The starting design is a 65-residue helical minibinder modelled against a Rap1a immunity protein domain-containing protein from Pseudomonas. It lays its second helix and neighbouring loops across a hydrophobic patch edged with charged residues. Nothing here has been made or assayed; all structures and binding effects are computed.

Target: MIKKLLIASLLLSATQQANAFLSTESVLDWDEKGGSQASMARLYLGGIAEGFWISSMAGKDRKRATICFPESQDLQTEELRLMAMLSLKKALNKLDTDELKEQKRLLLENPVSMSLQLVWQEEFPCS

Starting binder: MTDKEMYEILKKIFKKKGLDNIDFDSIVDDNDFNSSSFSILLRVLFPDAWGMSLEELLEKVEKEL

Modelled complex:
């Protein structure tokens, strides 16, 4: 019994893997550094934002969408990136108090894709 | 109105909304700020700005300041 539990514990430890997703904090830090890191962060964020926008538009049946952008014209990738960056920074600024520091830390440590989803679900809710 | 004037107006709006601690220059770091950037950023800040033309947005901004 104990030997089987020890073996199971070793197997679980062996399945630990690094998360390849960039955190919100990493994207913001890379963007601040400029140069090629900023270009990579912007491309990464732009692609994520494009995915959410297309998913929202493709979900014409609003029962399936979790983010509902207001009706608008076609947006380019750069416009979606600017939108995403401001939405993330606005949410972080709103959480910049002692009472909310745990929530701010979570938003920064989460994958930027997850943080953006949470922020945009709140900012552009489906009724 | 010039792109630089729109940029400065947007900075004032950020301050009025309590967002002046946001590093605004990092959002548009590659000097590509234009009327499109202005429009989309205003739509994030003001839900009723969606669907407005640039002219309507400029009028709205004038009233907000």
């Amino acid at each position: 019994m104990i030997k089987k539990l020890l073996i199971a514990s070793l197997l679980l430890s062996a399945t630990q893997q690094a998360n390849a997703f960039l955190s919100t904090e990493s994207v913001l830090d890379w963007d601040e550094k400029g140069g090629s890191q900023a270009s990579m962060a912007r491309l990464y964020l732009g692609g994520i934002a494009e995915g959410f926008w297309i998913s929202s538009m493709a979900g014409k049946d609003r029962k399936r969408a979790t983010i509902c952008f207001p009706e608008s014209q076609d947006l380019q990738t750069e416009e979606l990136r600017l939108m995403a960056m401001l939405s993330l920074k606005k949410a972080l600024n709103k959480l910049d108090t002692d009472e909310l520091k745990e929530q701010k830390r979570l938003l920064l440590e989460n994958p930027v894709s997850m943080s953006l989803q949470l922020v945009w679900q709140e900012e552009f809710p489906c009724s | 109105m010039t792109d630089k004037e729109m940029y400065e107006i947007l900075k004032k709006i950020f301050k009025k909304k309590g967002l002046d601690n946001i590093d605004f220059d990092s959002i548009v770091d590659d000097n590509d700020f234009n009327s499109s950037s202005f429009s989309i950023l205003l739509r994030v800040l003001f839900p009723d700005a969606w669907g407005m033309s640039l002219e309507e947005l400029l009028e709205k901004v004038e009233k907000e300041l």

The binder's Phe14, Ile27, Ile40, Leu41, Val44 and Leu45 gather around the target's Leu82, Met83 and Leu86. To one side, binder Trp50 rests by the target loop carrying Pro70; to the other, a long binder loop passes target Lys89, Lys90 and Asn93. Every mutation below is in the binder.

Round one makes Asp30→Glu in the long loop and Arg43→His in helix 2, neither position having a steady target contact. The variant's predicted grip is looser than the starting design's. It finds no convincing pose, so there are no contacts to explain the loss.

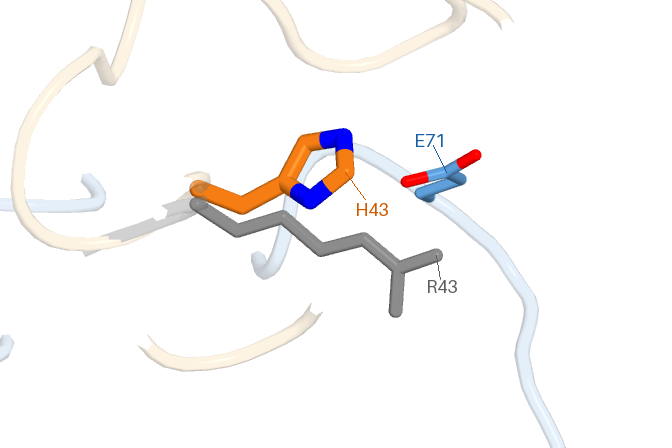
Arg43→His near target Glu71, with the old side chain gray, the new one orange and target residues blue. In every panel, a dashed line is a polar contact in that particular model; the discussion ignores those that don't recur across predictions.

Round two pairs Ser37→Ala with Ile40→Val in helix 2. Ser37 grazes target Leu82, while Ile40 packs against target Leu75, Leu82 and Met83. The pair improves predicted affinity and becomes the current lead. Val40 trades Leu75 for Glu79, Ala37 still grazes Leu82, and binder Arg43 gains a hydrogen bond to target Gln73, though some long-loop hydrogen bonds go. Alanine's helix preference or valine's smaller size may help the helix settle.

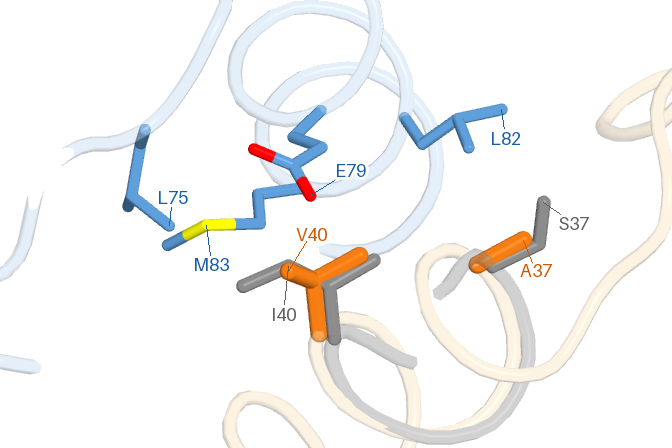
Ile40→Val and Ser37→Ala with target Leu75, Glu79, Leu82 and Met83.

Round three tries Leu19→Arg and Ala37→Phe. Leu19 lies against target Lys90 and Asn93, and Ala37 just reaches target Leu82. With these introduced, binding is predicted to weaken sharply. No reliable pose emerges; arginine beside a lysine could be repelled, or phenylalanine could crowd the interface.

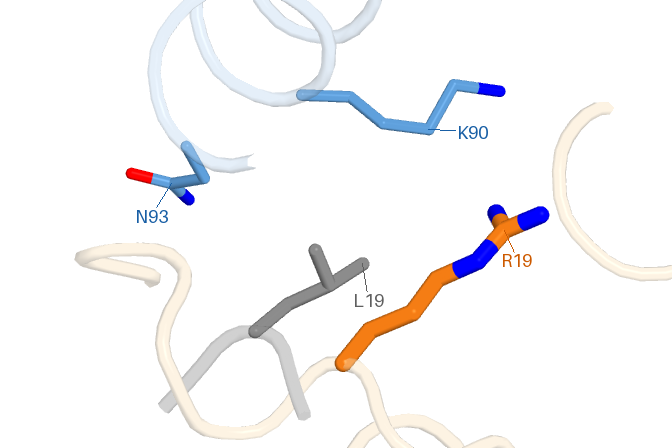
Leu19→Arg beside target Lys90 and Asn93.

Round four combines Ser26→Thr and Trp50→Phe. Ser26 hydrogen-bonds to target Lys89, and Trp50 spreads over target Trp53, Phe69, Pro70, Met83 and Phe124. Set against the current lead, the variant is essentially indistinguishable in predicted binding, and the lead stays. Threonine keeps the hydrogen bond, while the smaller ring holds only Phe69 and Pro70. Gains elsewhere, including binder Asn21 bonding to target Asn93, may compensate.

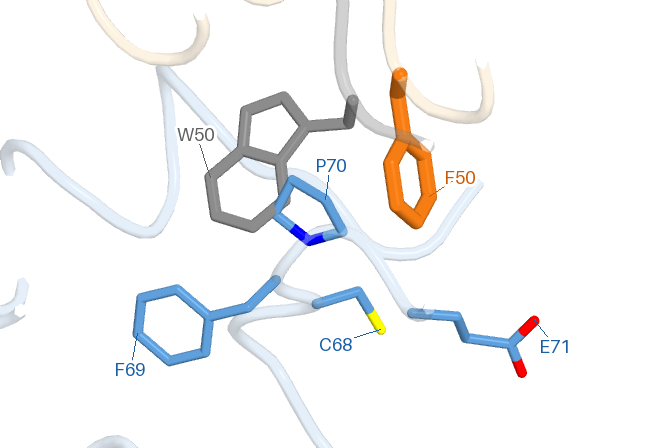
Trp50→Phe by target Phe69 and Pro70, with the old binder overlaid on the new pose.

Round five makes Ser26→Gln and Ser36→Leu, replacing serines that hydrogen-bond to target Lys89 and Glu79, respectively. The modelled grip is far looser. The pose is too uncertain to read, although leucine's side chain cannot replace a hydrogen bond to a carboxylate.

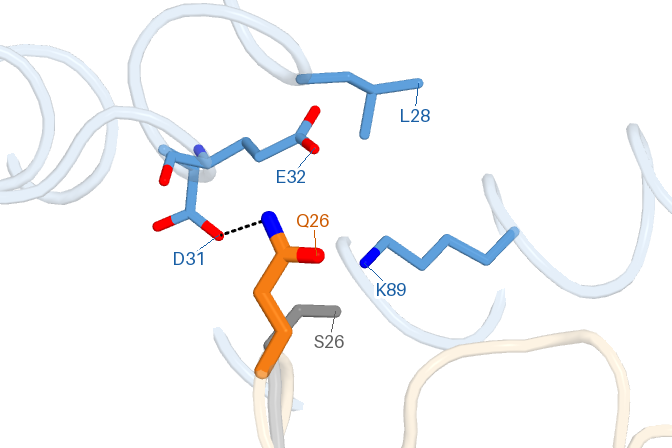
Ser26→Gln among target Leu28, Asp31, Glu32 and Lys89.

Round six lengthens two loop residues with Asp30→Glu and Asp32→Glu. Neither aspartate steadily touches the target in the current lead. Predicted affinity improves, and both are carried forward. The glutamates make no steady contact either, leaving the gain unexplained. Since Asp30→Glu also appeared in round one, suspicion for that loss shifts toward Arg43→His, though the background differs.

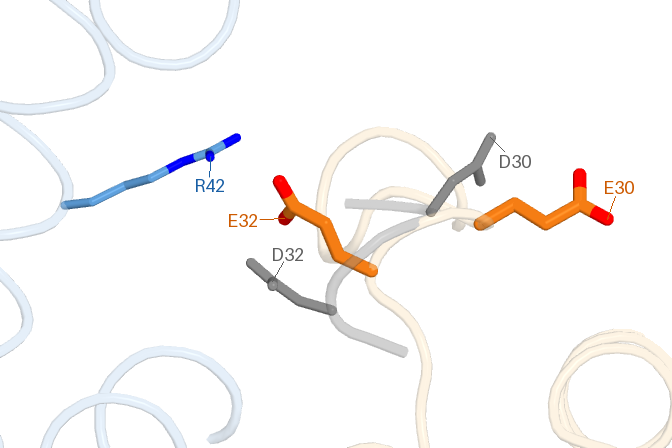
Asp32→Glu and Asp30→Glu near target Arg42.

Round seven changes only Asp29→Pro. This loop aspartate began in a salt bridge with target Arg42 but has no steady partner in the current lead. With proline introduced, binding is expected to improve, and this becomes the lead. Pro29 merely brushes Arg42, but binder Glu32 now forms a salt bridge with it. Proline restricts the backbone and plausibly holds the loop where the glutamate can reach.

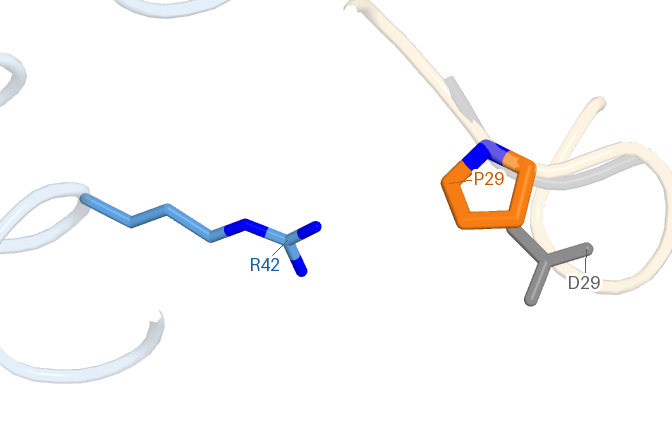
Asp29→Pro beside target Arg42.

Round eight tries Met6→Gln in helix 1 and Leu54→Ile in helix 3, both without steady target contacts. Against the current lead, predicted binding is inferior. The replacements make no steady contacts either, so any cause is probably indirect, perhaps poorer packing within the binder.

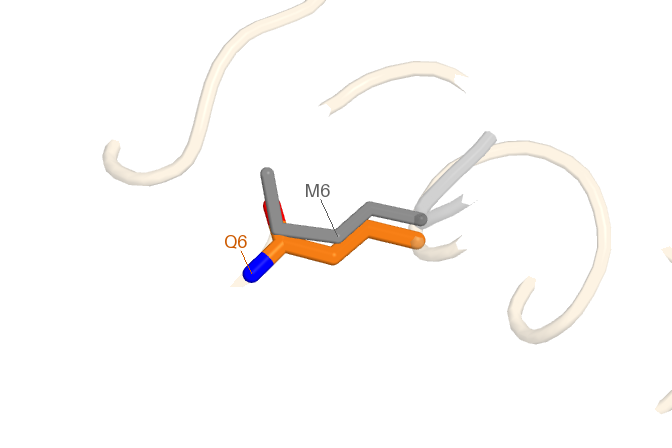
Met6→Gln, with no target residue close enough to draw.

Round nine brings Asp23→Gln, Phe24→Leu and Ser53→Thr, at loop positions with no steady hold on the target. The predicted grip is tighter, and all three join the current lead. None gains a contact, and binder Ile27 actually loses target Met85, so the interface does not account for the improvement.

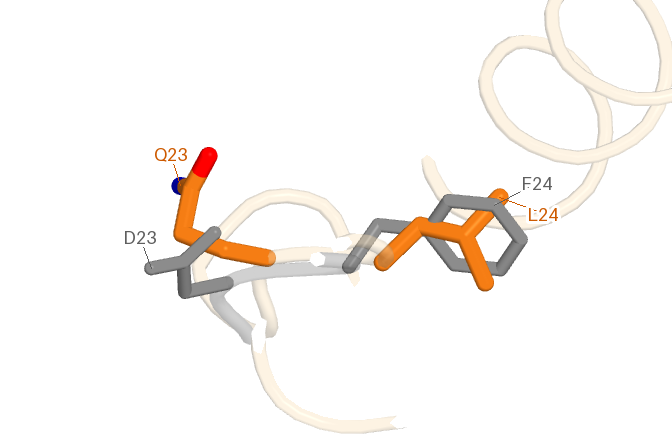
Asp23→Gln and Phe24→Leu, with no target residue near enough to show.

Round ten alters helix 2 with Leu41→Met, Arg43→Tyr and Val44→Trp. On the target, Leu41 touches Leu82 and Leu86, Arg43 bonds to Gln73, and Val44 sits on Met83 and Leu86. Together the mutations weaken predicted affinity. Tyr43 retains the hydrogen bond, and Trp44 adds target Ser87 and Lys90, but Met41 loses Leu82 and binder Leu45 leaves Leu86. The large indole may disturb its neighbours' packing, though it is not tested alone here.

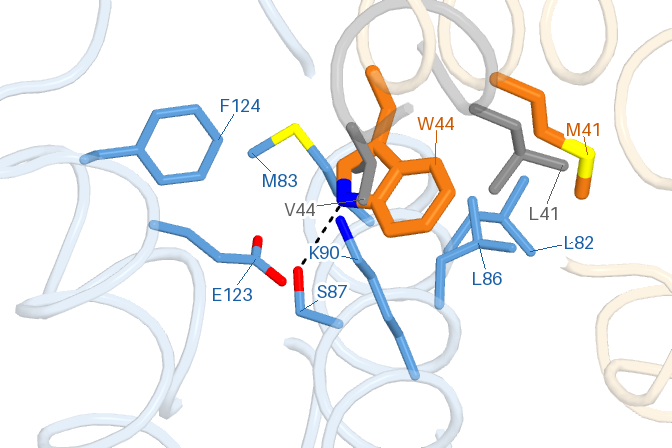
Val44→Trp and Leu41→Met with target Leu82, Met83, Leu86, Ser87 and Lys90.

Round eleven makes Val40→Arg and Arg43→His. Val40 packs against target Glu79 and Met83, and Arg43 bonds to target Gln73. With both introduced, binding is expected to weaken greatly. Arg40 lies against Glu78 and Glu79 without a salt bridge and gives up Met83, while His43 only skims Glu79. Binder Ser36 loses its hydrogen bond, and Leu41 and Val44 come off target Leu86, suggesting a displaced helix.

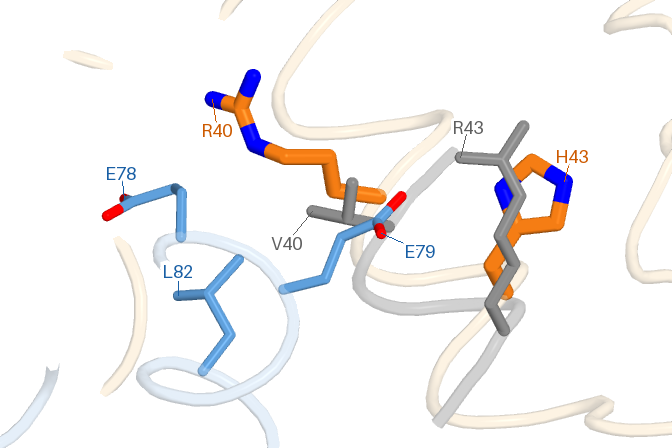
Val40→Arg and Arg43→His by target Glu78, Glu79 and Leu82, with the old binder overlaid on the new pose.

Round twelve pairs Ser26→Gly, at the hydrogen bond to target Lys89, with Met52→Arg, at a loop position without a steady contact. Predicted binding proves about equal to that of the current lead, which stays. Gly26 bonds to Lys89 through its backbone, and Arg52 finds no partner. The serine hydroxyl appears dispensable when the main chain can stand in.

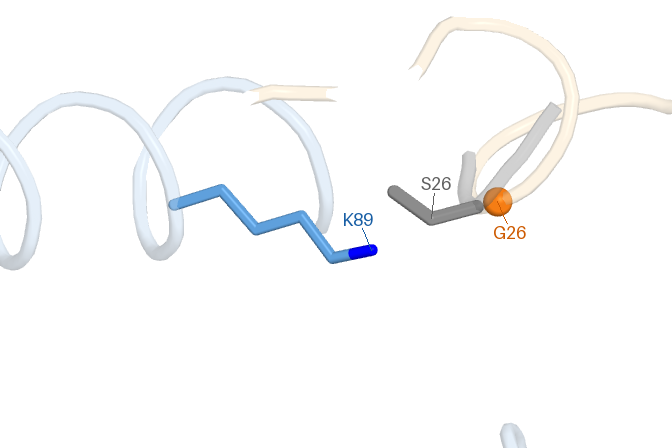
Ser26→Gly beside target Lys89.

Round thirteen tries Ser26→Tyr and Ser36→Lys, again at the serines bonded to target Lys89 and Glu79. The computed grip is looser. Tyr26 packs against the target's Glu32 instead, and Lys36 scarcely reaches Glu79 despite its opposite charge. Both hydrogen bonds are lost, probably because these longer side chains overshoot partners that suit a serine.

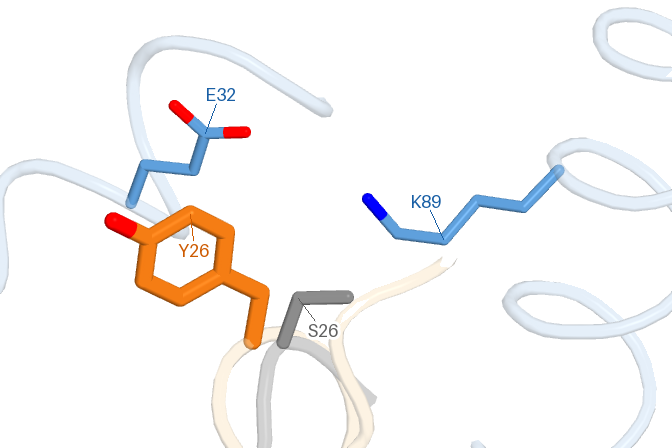
Ser26→Tyr with target Glu32 and Lys89.

Round fourteen combines Leu19→Tyr, Val40→Lys and Gly51→Asn. On the target, Leu19 touches Lys90, Val40 touches Glu79 and Met83, and Gly51 grazes Ser72 and Gln73. Predicted affinity falls steeply. Tyr19 adds Leu86 and Asn51 stays peripheral, while Lys40 swaps Met83 for Glu78. Binder Arg43 gains a salt bridge to Glu79, but Ser36 loses its bond there and Leu41 leaves both target leucines. The resemblance to round eleven suggests that a long cation at position 40 pulls the helix off the hydrophobic patch, although neither round isolates it.

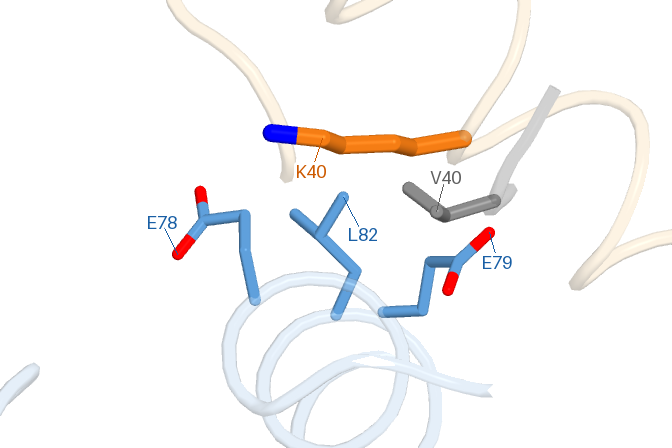
Val40→Lys by target Glu78, Glu79 and Leu82, with the old binder overlaid on the new pose.

Round fifteen makes Ser26→Gln, Ile27→Met and Glu32→Gln. Ser26 bonds to target Lys89, Ile27 packs against target Leu86 and Lys89, and binder Glu32 pairs with target Arg42 while lying near the like-charged Glu78. With these introduced, binding is predicted to weaken. Gln26 keeps Lys89 and adds target Asp31 and Glu32, and Met27 adds Met85, but neutral Gln32 holds nothing. The lost salt bridge may outweigh the additions.

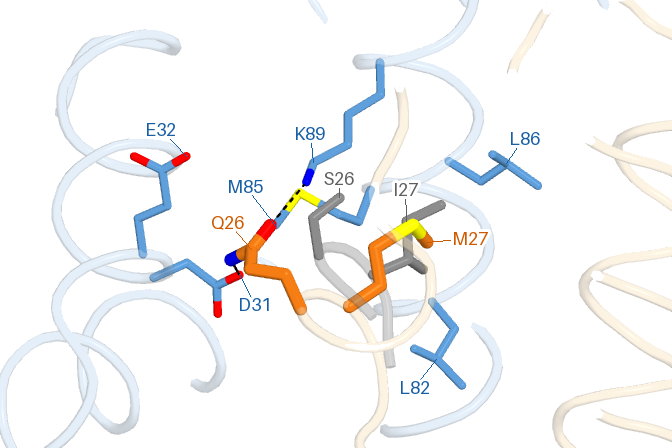
Ile27→Met and Ser26→Gln with target Asp31, Glu32, Met85, Leu86 and Lys89.

Round sixteen makes just Val44→Ile, where valine rests on target Met83 and Leu86. Compared with the current lead, modelled binding is about the same, and valine stays. Isoleucine keeps both partners, reaches target Phe124 and makes a backbone hydrogen bond to Lys90, while binder Trp50 loses target Leu75. There seems to be room for an extra carbon, but no clear reward.

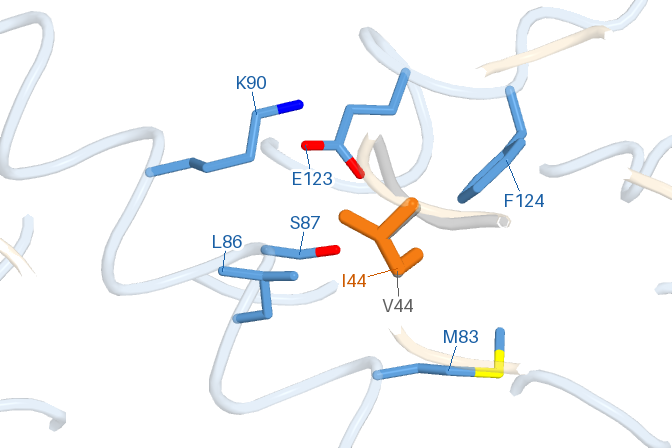
Val44→Ile with target Met83, Leu86, Lys90 and Phe124.

Round seventeen puts Val44→Trp alone into that same site over target Met83 and Leu86. The predicted grip is much looser. Trp44 keeps both, adds Phe124 and hydrogen-bonds to Ser87, yet binder Trp50 loses target Phe69 and Leu75 and shifts toward Glu71. Here the loss belongs to a single mutation, and the likely reason is that so large a ring unseats the surrounding interface.

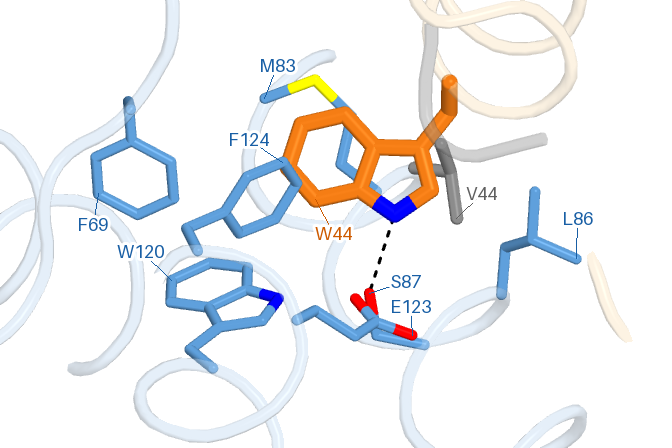
Val44→Trp among target Phe69, Met83, Leu86, Ser87 and Phe124.

Round eighteen pairs Gly18→Ile with Leu45→Ala. Gly18, in the long loop, grazes target Asn93, and Leu45 packs against target Leu86. The pair greatly weakens predicted affinity. Ile18 reaches target Lys90, but Ala45 has no steady contact, Arg43 loses target Gln73, and Trp50 loses target Trp53 and Phe69. Trimming the leucine may leave a cavity, and replacing glycine may strain the loop.

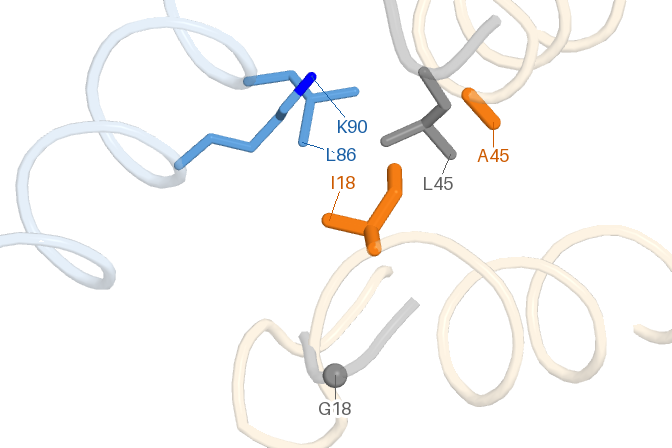
Leu45→Ala and Gly18→Ile with target Leu86 and Lys90.

The best design overall is the round-nine lead, carrying Asp23→Gln, Phe24→Leu, Asp29→Pro, Asp30→Glu, Asp32→Glu, Ser37→Ala, Ile40→Val and Ser53→Thr. It is predicted to bind far better than the start, with a confidently modelled interface.

Final binder: MTDKEMYEILKKIFKKKGLDNIQLDSIVPENEFNSSAFSVLLRVLFPDAWGMTLEELLEKVEKEL

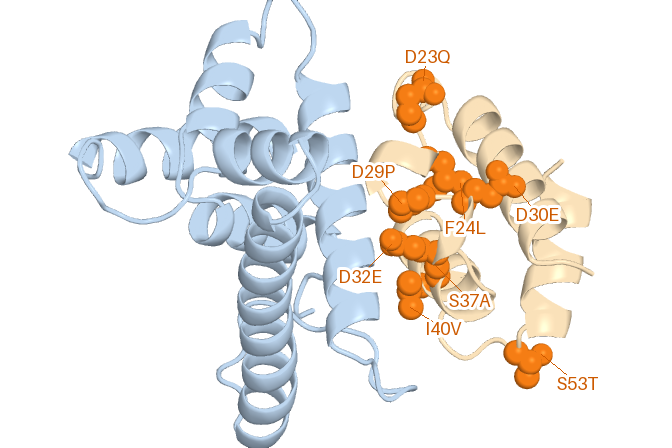
The final complex, with the target pale blue, the binder pale orange and side chains that differ from the start as orange spheres.

For this target, the predictions favor close hydrophobic packing over Leu82, Met83 and Leu86, supplied by binder Phe14, Ile27, Val40, Leu41, Val44 and Leu45. Position 40 does best compact and nonpolar, and position 44 takes valine or isoleucine. An aromatic at 50 covers target Phe69 and Pro70, with tryptophan reaching furthest, while binder Leu19 and Ile22 rest along the Lys89 and Lys90 edge.

Around that core, the favored arrangement has a small residue at 26 bonding to target Lys89, serine at 36 for Glu79, arginine at 43 for Gln73, and glutamate at 32 for Arg42, apparently positioned by proline at 29. The clearest thing to avoid is tryptophan at 44. On the evidence of combined mutations only, the predictions also disfavor long cations at 40, larger residues at 36 or 37, histidine at 43 and alanine at 45. Added contacts seem worth little when they disturb the existing packing.